Interviewer: The target is an HTH hxlR-type domain-containing protein from Hyphomicrobiales: MSSPDAASPHDLLVVRPSKWTLVVIVQLRSGTMRFNELRRNMGGVPQKSLSQTLRELERDGFVTRRAYATIPPRVEYDLTEMGQQLLELADRFHDFALRNREAVETARRRFDAVGEGLE

The starting design is a 77-residue minibinder: PSEEEKVGDEFLDEVYAFLYDIDDKPVLDEEEYKKIEELKERLEAFMKDPAVTEDQRESAQEGYNDLEEKVEKARSQ

Predicted complex (target, then binder):
């Protein structure tokens, strides 16, 4: 009986986080959305960036994309059940970030001051 | 949003859906080239319509530019 395979660190990265990944997940909390609704709600997101993010989320199984044969064609996006789990993680990450904002900012200032003052 | 704004948003969604479908294709077929030409013409008319909001006009311009860029990349293969 062989030992269980050790997981590669890359196997643990089932989500490819980007600036927009969690924002899209959060926007879909409210239910079905179309592309332009997402774009408008996210403010300032380039169309290509949103399109790429949606494609990656669909590919990874967090979002479903439904294309309806209407005139004109209609496309809608929704969270999958796995996408709902990712939303819960996004909520916990947001809470973590809020609790630790000052500590992170302090650490950054200390790091940057060393870089400026030592050379 | 007005009914005119909703109709404009539906058109813009159609453009984005098409761009999504062709985004990862290195080569386009004749139907796809014809569709690009059709959408570019409709986008030009859309952007000249005074009822279109500034947000919609900016989104339309981005879509137009993305369609042109796709054609240039496909034909430079």
């Amino acid at each position: 009986m062989s030992s269980p395979d050790a997981a590669s660190p890359h196997d643990l990265l089932v989500v490819r986080p980007s600036k927009w990944t969690l924002v899209v997940i959060v926007q879909l909390r409210s239910g079905t959305m179309r592309f332009n609704e997402l774009r408008r709600n996210m403010g300032g997101v380039p169309q290509k960036s949103l399109s790429q993010t949606l494609r990656e989320l669909e590919r990874d199984g967090f979002v479903t994309r439904r294309a309806y044969a209407t005139i004109p064609p209609r496309v809608e996006y929704d969270l999958t059940e796995m996408g709902q789990q990712l939303l819960e993680l996004a909520d916990r990450f947001h809470d973590f970030a809020l609790r630790n904002r000052e500590a992170v900012e302090t650490a950054r200032r200390r790091f940057d001051a060393v870089g400026e003052g030592l050379e | 949003p007005s009914e005119e704004e909703k109709v404009g948003d539906e058109f813009l969604d159609e453009v984005y859906a098409f761009l999504y479908d062709i985004d990862d294709k290195p080569v386009l077929d004749e139907e796809e080239y014809k569709k690009i030409e059709e959408l570019k013409e409709r986008l030009e008319a859309f952007m000249k319509d005074p009822a279109v909001t500034e947000d919609q006009r900016e989104s339309a311009q981005e879509g137009y530019n993305d369609l042109e860029e796709k054609v240039e990349k496909a034909r430079s293969q």

How does it sit on the target?

Designer: Its first and third helices face a positively charged surface. Acidic binder residues pair with the target's R34, R39, R40, K48, R55 and R65, while the binder's Y16 and Y20 provide packing. All structures and binding effects here come from computation, not measurement.

Interviewer: Is the binder mutation D55→P an upgrade or a downgrade?

Designer: A predicted downgrade. D55, in the third helix, forms salt bridges with the target's R39 and R40, whereas proline makes no lasting contact. Losing the charge probably hurts, and proline may also disturb the helix.

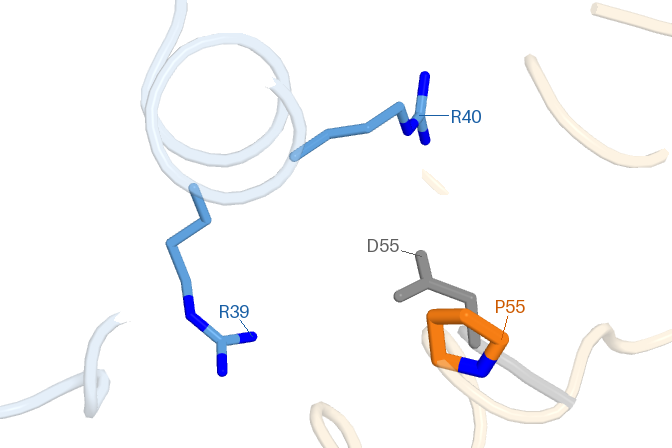
D55→P near the target's R39 and R40, with the old side chain gray, the new one orange and target residues blue. Throughout, dashed lines are the polar contacts of just the one model drawn; a bond that most other predictions lack is treated as absent in the text.

Interviewer: True or false: A17→L would outperform the parent sequence.

Designer: False, it is expected to underperform. A17, in the first helix, only grazes the target's R65 and V75. Leucine reaches the target's P73, but the binder's D21 loses its salt bridge to R65 and other contacts shift, suggesting that the bulk is hard to accommodate.

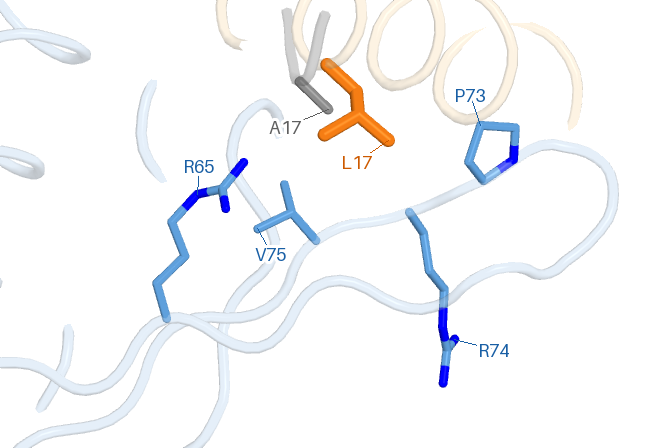
A17→L with the target's R65, P73 and V75.

Interviewer: What does D9→W do to binding?

Designer: Predicted binding weakens. D9, in the first helix, hydrogen-bonds to the target's N36 and pairs with R40. Tryptophan lies against both but has no charge to offer the arginine. The binder's D55 also loses its salt bridges, which may add to the cost.

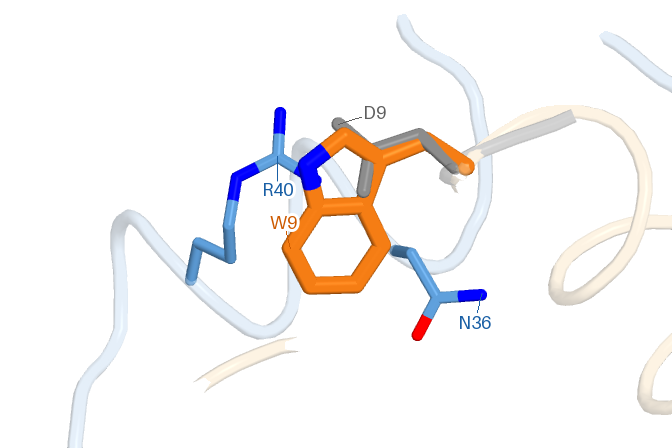
D9→W beside the target's N36 and R40.

Interviewer: Which binds more strongly, E14→H or the parent sequence?

Designer: The parent sequence, as modelled. E14, in the first helix, rests against P72 and P73 in a target loop. Histidine keeps only P72, and salt bridges gained elsewhere apparently don't compensate.

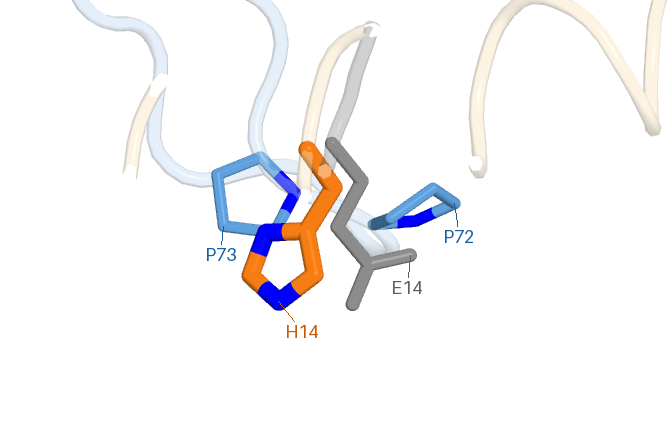
E14→H beside the target's P72 and P73.

Interviewer: Is E14→L a step up or down?

Designer: A step down in the prediction. Leucine keeps the target's P73 and gives up P72. Both replacements remove a negative charge and part of the loop contact, so either loss could matter.

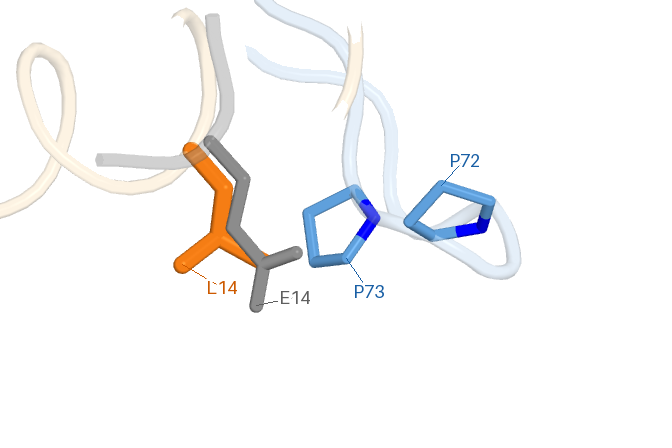
E14→L beside the target's P72 and P73.

Interviewer: True or false: Y16→M would beat the parent sequence.

Designer: True, it is predicted to, and this design becomes the parent sequence. Y16, in the first helix, lies against the target's F35, R39 and Q47, and methionine keeps F35 and Q47. Among other shifts, the binder's D13 and S59 gain hydrogen bonds to N36 and Q47 respectively, and its D23 pairs with R55. A slimmer, flexible side chain may let the helices settle better.

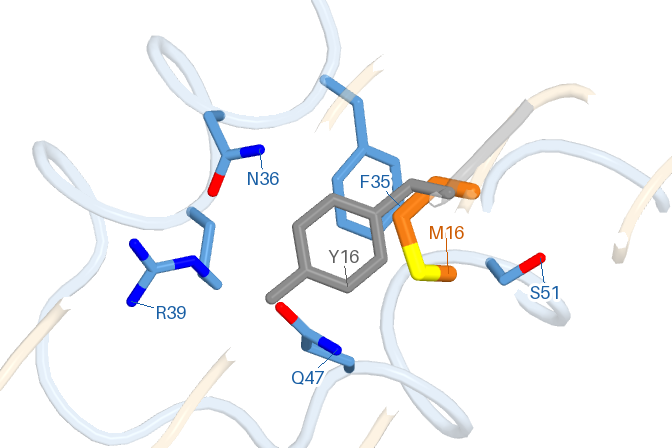
Y16→M among the target's F35, R39 and Q47.

Interviewer: What consequence does Y20→E have?

Designer: Computed binding becomes weaker. Y20, in the first helix, lies against the target's R55 and R65, hydrogen-bonds to E58 and has a backbone hydrogen bond with R55. Glutamate instead pairs with R65 and bonds to the target's S51 and Y77, seemingly a poor exchange for the ring's broad contact.

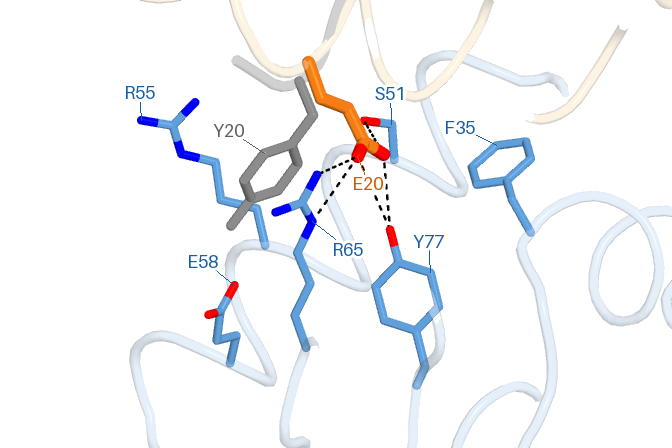
Y20→E with the target's S51, R55, E58, R65 and Y77.

Interviewer: How does D9→T rank against the parent sequence?

Designer: The parent sequence is predicted to bind far more strongly. Aspartate contacts the target's N36 and pairs with R40, while neutral threonine merely brushes N36. The missing salt bridge is the likely cause.

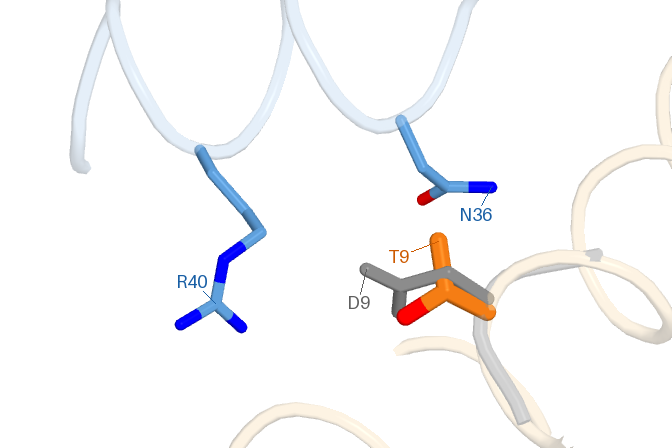
D9→T near the target's N36 and R40.

Interviewer: Upgrade or downgrade for E69→Y?

Designer: A modelled downgrade. E69, in the third helix, forms a salt bridge with the target's K48. Tyrosine finds no stable partner, so the design appears to surrender an attraction for nothing.

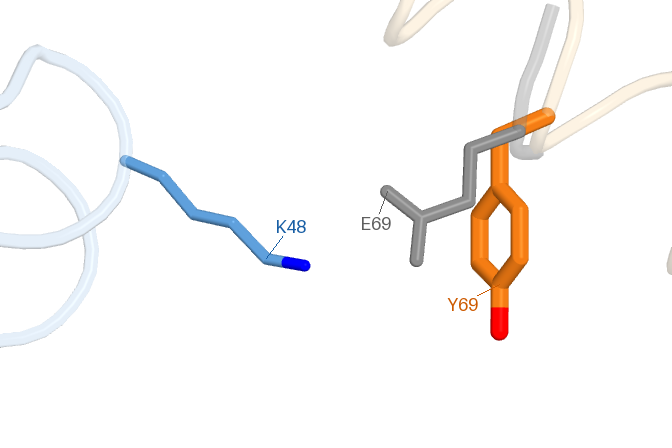
E69→Y near the target's K48.

Interviewer: True or false: D24→T would outperform the parent sequence.

Designer: True, according to the prediction, and it joins M16 in the parent sequence. D24, in a binder loop, pairs with the target's R55, which threonine hardly reaches. The binder's D21 also loses its salt bridge to R65. The contacts don't explain this gain.

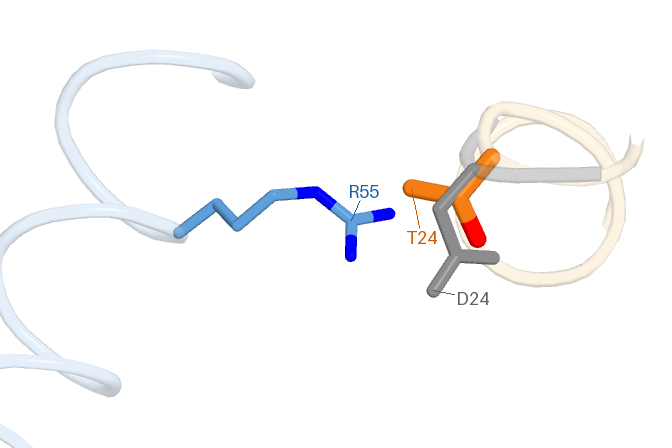
D24→T near the target's R55.

Interviewer: How does D9→Q affect binding?

Designer: Predicted binding becomes far weaker. Glutamine lacks the charge that pairs aspartate with the target's R40, a plausible reason. The modelled arrangement is too uncertain to say what glutamine touches.

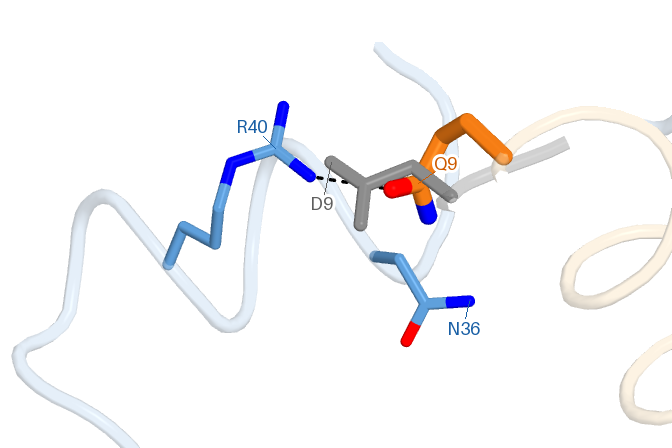
D9→Q with the target's N36 and R40.

Interviewer: Which ranks higher, S59→I or the parent sequence?

Designer: The parent sequence, by a wide computed margin. S59, in the third helix, hydrogen-bonds with the target's Q47, including through the backbone. Isoleucine leans on the target's N36 and R39 instead. A branched, nonpolar group probably fits this polar spot poorly.

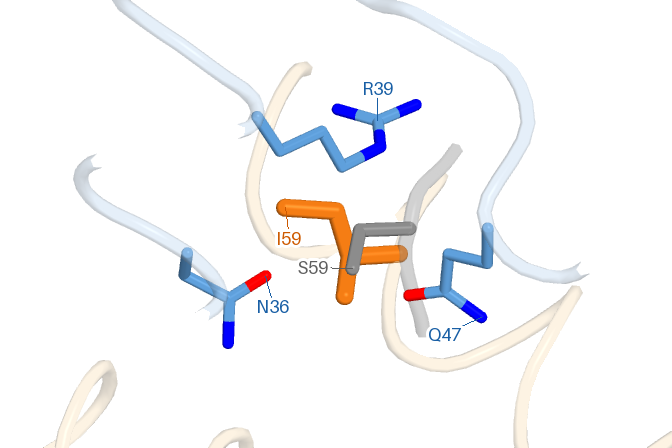
S59→I among the target's N36, R39 and Q47.

Interviewer: Is L12→Y an upgrade or a downgrade?

Designer: A large predicted downgrade. L12, in the first helix, only skims the target's N36. Tyrosine presses against F35, N36, R39 and Q47 and hydrogen-bonds to Q47, while the binder's S59 loses its bonds to that residue. The ring may be displacing better interactions than it supplies.

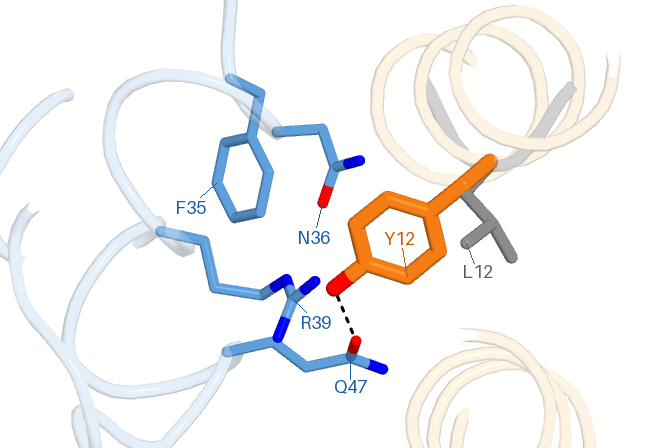
L12→Y among the target's F35, N36, R39 and Q47.

Interviewer: True or false: the reversal M16→Y would beat the parent sequence.

Designer: False, it is expected to fall short. Both side chains meet the target's F35 and Q47, and tyrosine even adds a hydrogen bond to Q47. Methionine's adaptable shape seems to count for more.

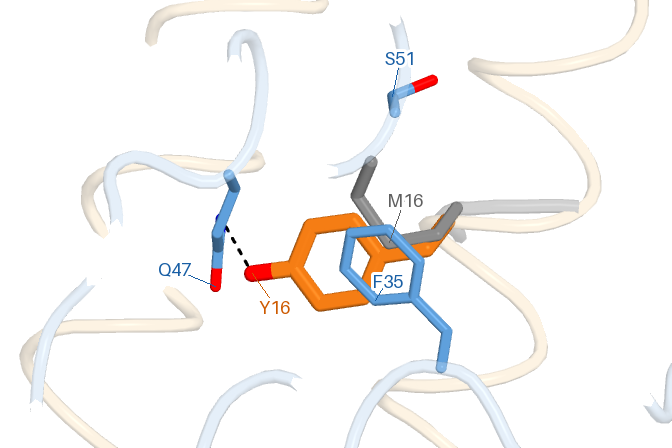
M16→Y beside the target's F35, Q47 and S51.

Interviewer: What happens to binding with M16→W?

Designer: It weakens in the model. Tryptophan contacts the target's F35 and Q47, just as methionine does. With both aromatic residues behind methionine, I infer that a large, rigid ring suits this site less well.

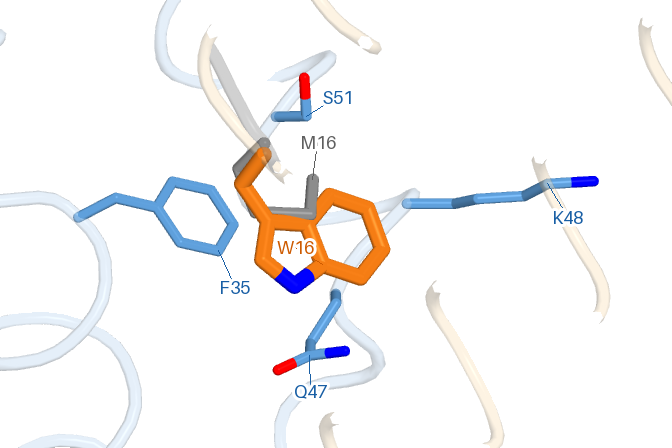
M16→W with the target's F35, Q47, K48 and S51.

Interviewer: Which binds more strongly, E69→D or the parent sequence?

Designer: Neither; they look equivalent in the prediction. The shorter aspartate loses the salt bridge to the target's K48, so that bridge alone can't explain the tyrosine result. A negative charge in the vicinity may be enough. The parent sequence keeps E69.

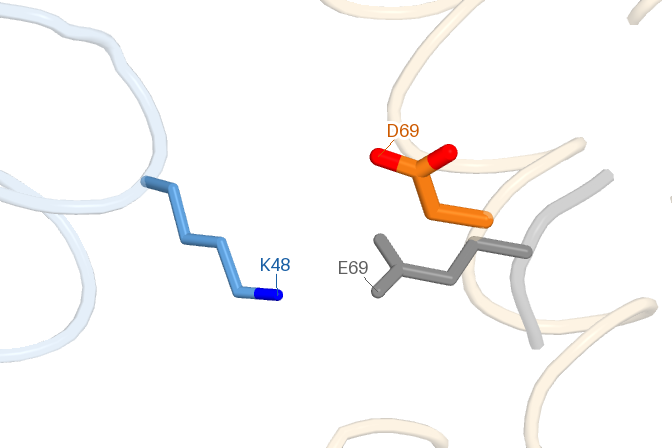
E69→D near the target's K48.

Interviewer: Is A17→Q a step up or down?

Designer: A predicted step down. Where alanine makes only glancing contact, glutamine hydrogen-bonds to the target's R65 and rests on V75. As with leucine, a larger side chain fares worse despite its new contacts, which suggests limited room.

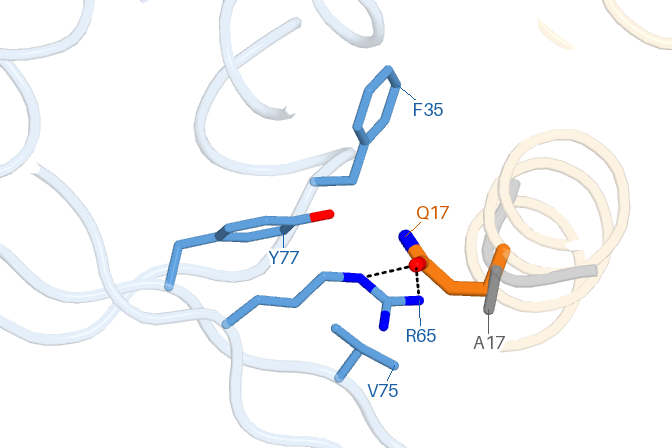
A17→Q beside the target's R65 and V75.

Interviewer: True or false: Y20→D would outperform the parent sequence.

Designer: False, it is predicted to do far worse. Aspartate pairs with the target's R65 and bonds to S51, but gives up tyrosine's contacts with R55 and E58. The binder's M16 also comes off Q47. Being shorter than glutamate, aspartate probably fills the ring's place even less well.

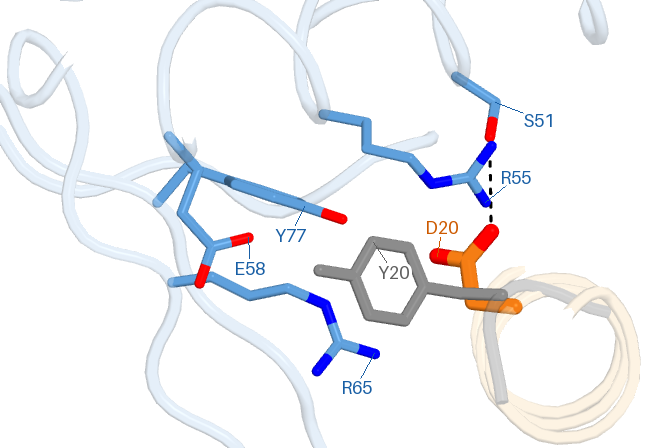
Y20→D with the target's S51, R55, E58 and R65.

Interviewer: What consequence does D9→E have?

Designer: Modelled binding becomes weaker, although glutamate keeps the salt bridge to the target's R40. Charge alone therefore seems insufficient, and aspartate's shorter reach may position it better.

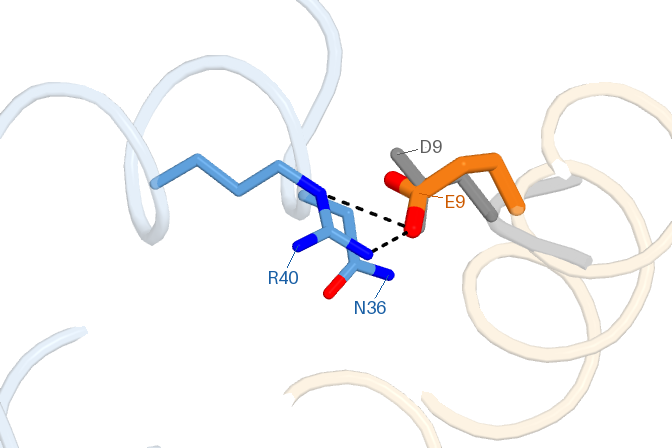
D9→E beside the target's N36 and R40.

Interviewer: Which design comes out best overall?

Designer: The one carrying Y16→M and D24→T. It is predicted to bind far better than the starting design, with a confidently modelled interface. Its sequence is: PSEEEKVGDEFLDEVMAFLYDIDTKPVLDEEEYKKIEELKERLEAFMKDPAVTEDQRESAQEGYNDLEEKVEKARSQ

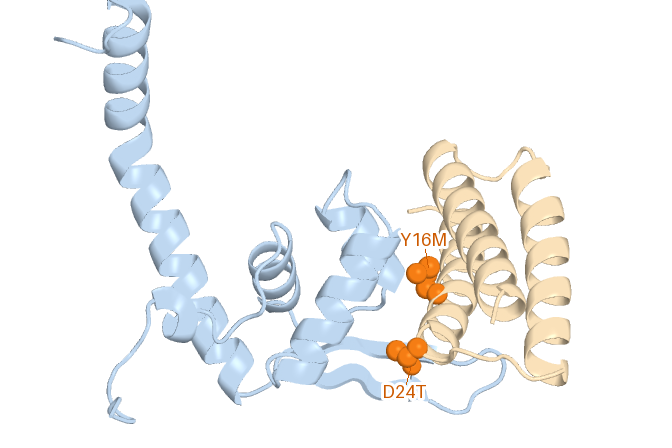
The final complex, with the target pale blue, the binder pale orange and the side chains from Y16→M and D24→T as orange spheres.

Interviewer: What does this target want from a binder?

Designer: The predictions favor acidic side chains facing its arginines, especially aspartate at binder position 9 for R40. D55 pairs with R39 and R40, though a comparison with proline can't separate charge from helix shape. Either acid serves at 69, near the target's K48. Yet not every salt bridge needs keeping, since threonine is preferred at 24.

For packing, they favor flexible methionine at 16 against the target's F35 and Q47, tyrosine at 20 across R55 and R65, and glutamate at 14 beside P72 and P73. Small, polar serine suits 59, where it bonds with Q47.

They argue against aromatic rings at 12 and 16, acids at 20, neutral replacements at 9 and extra bulk at 17 or 59. On this surface, added contacts often come with weaker predicted binding, so a side chain's fit appears to matter more than how much it touches.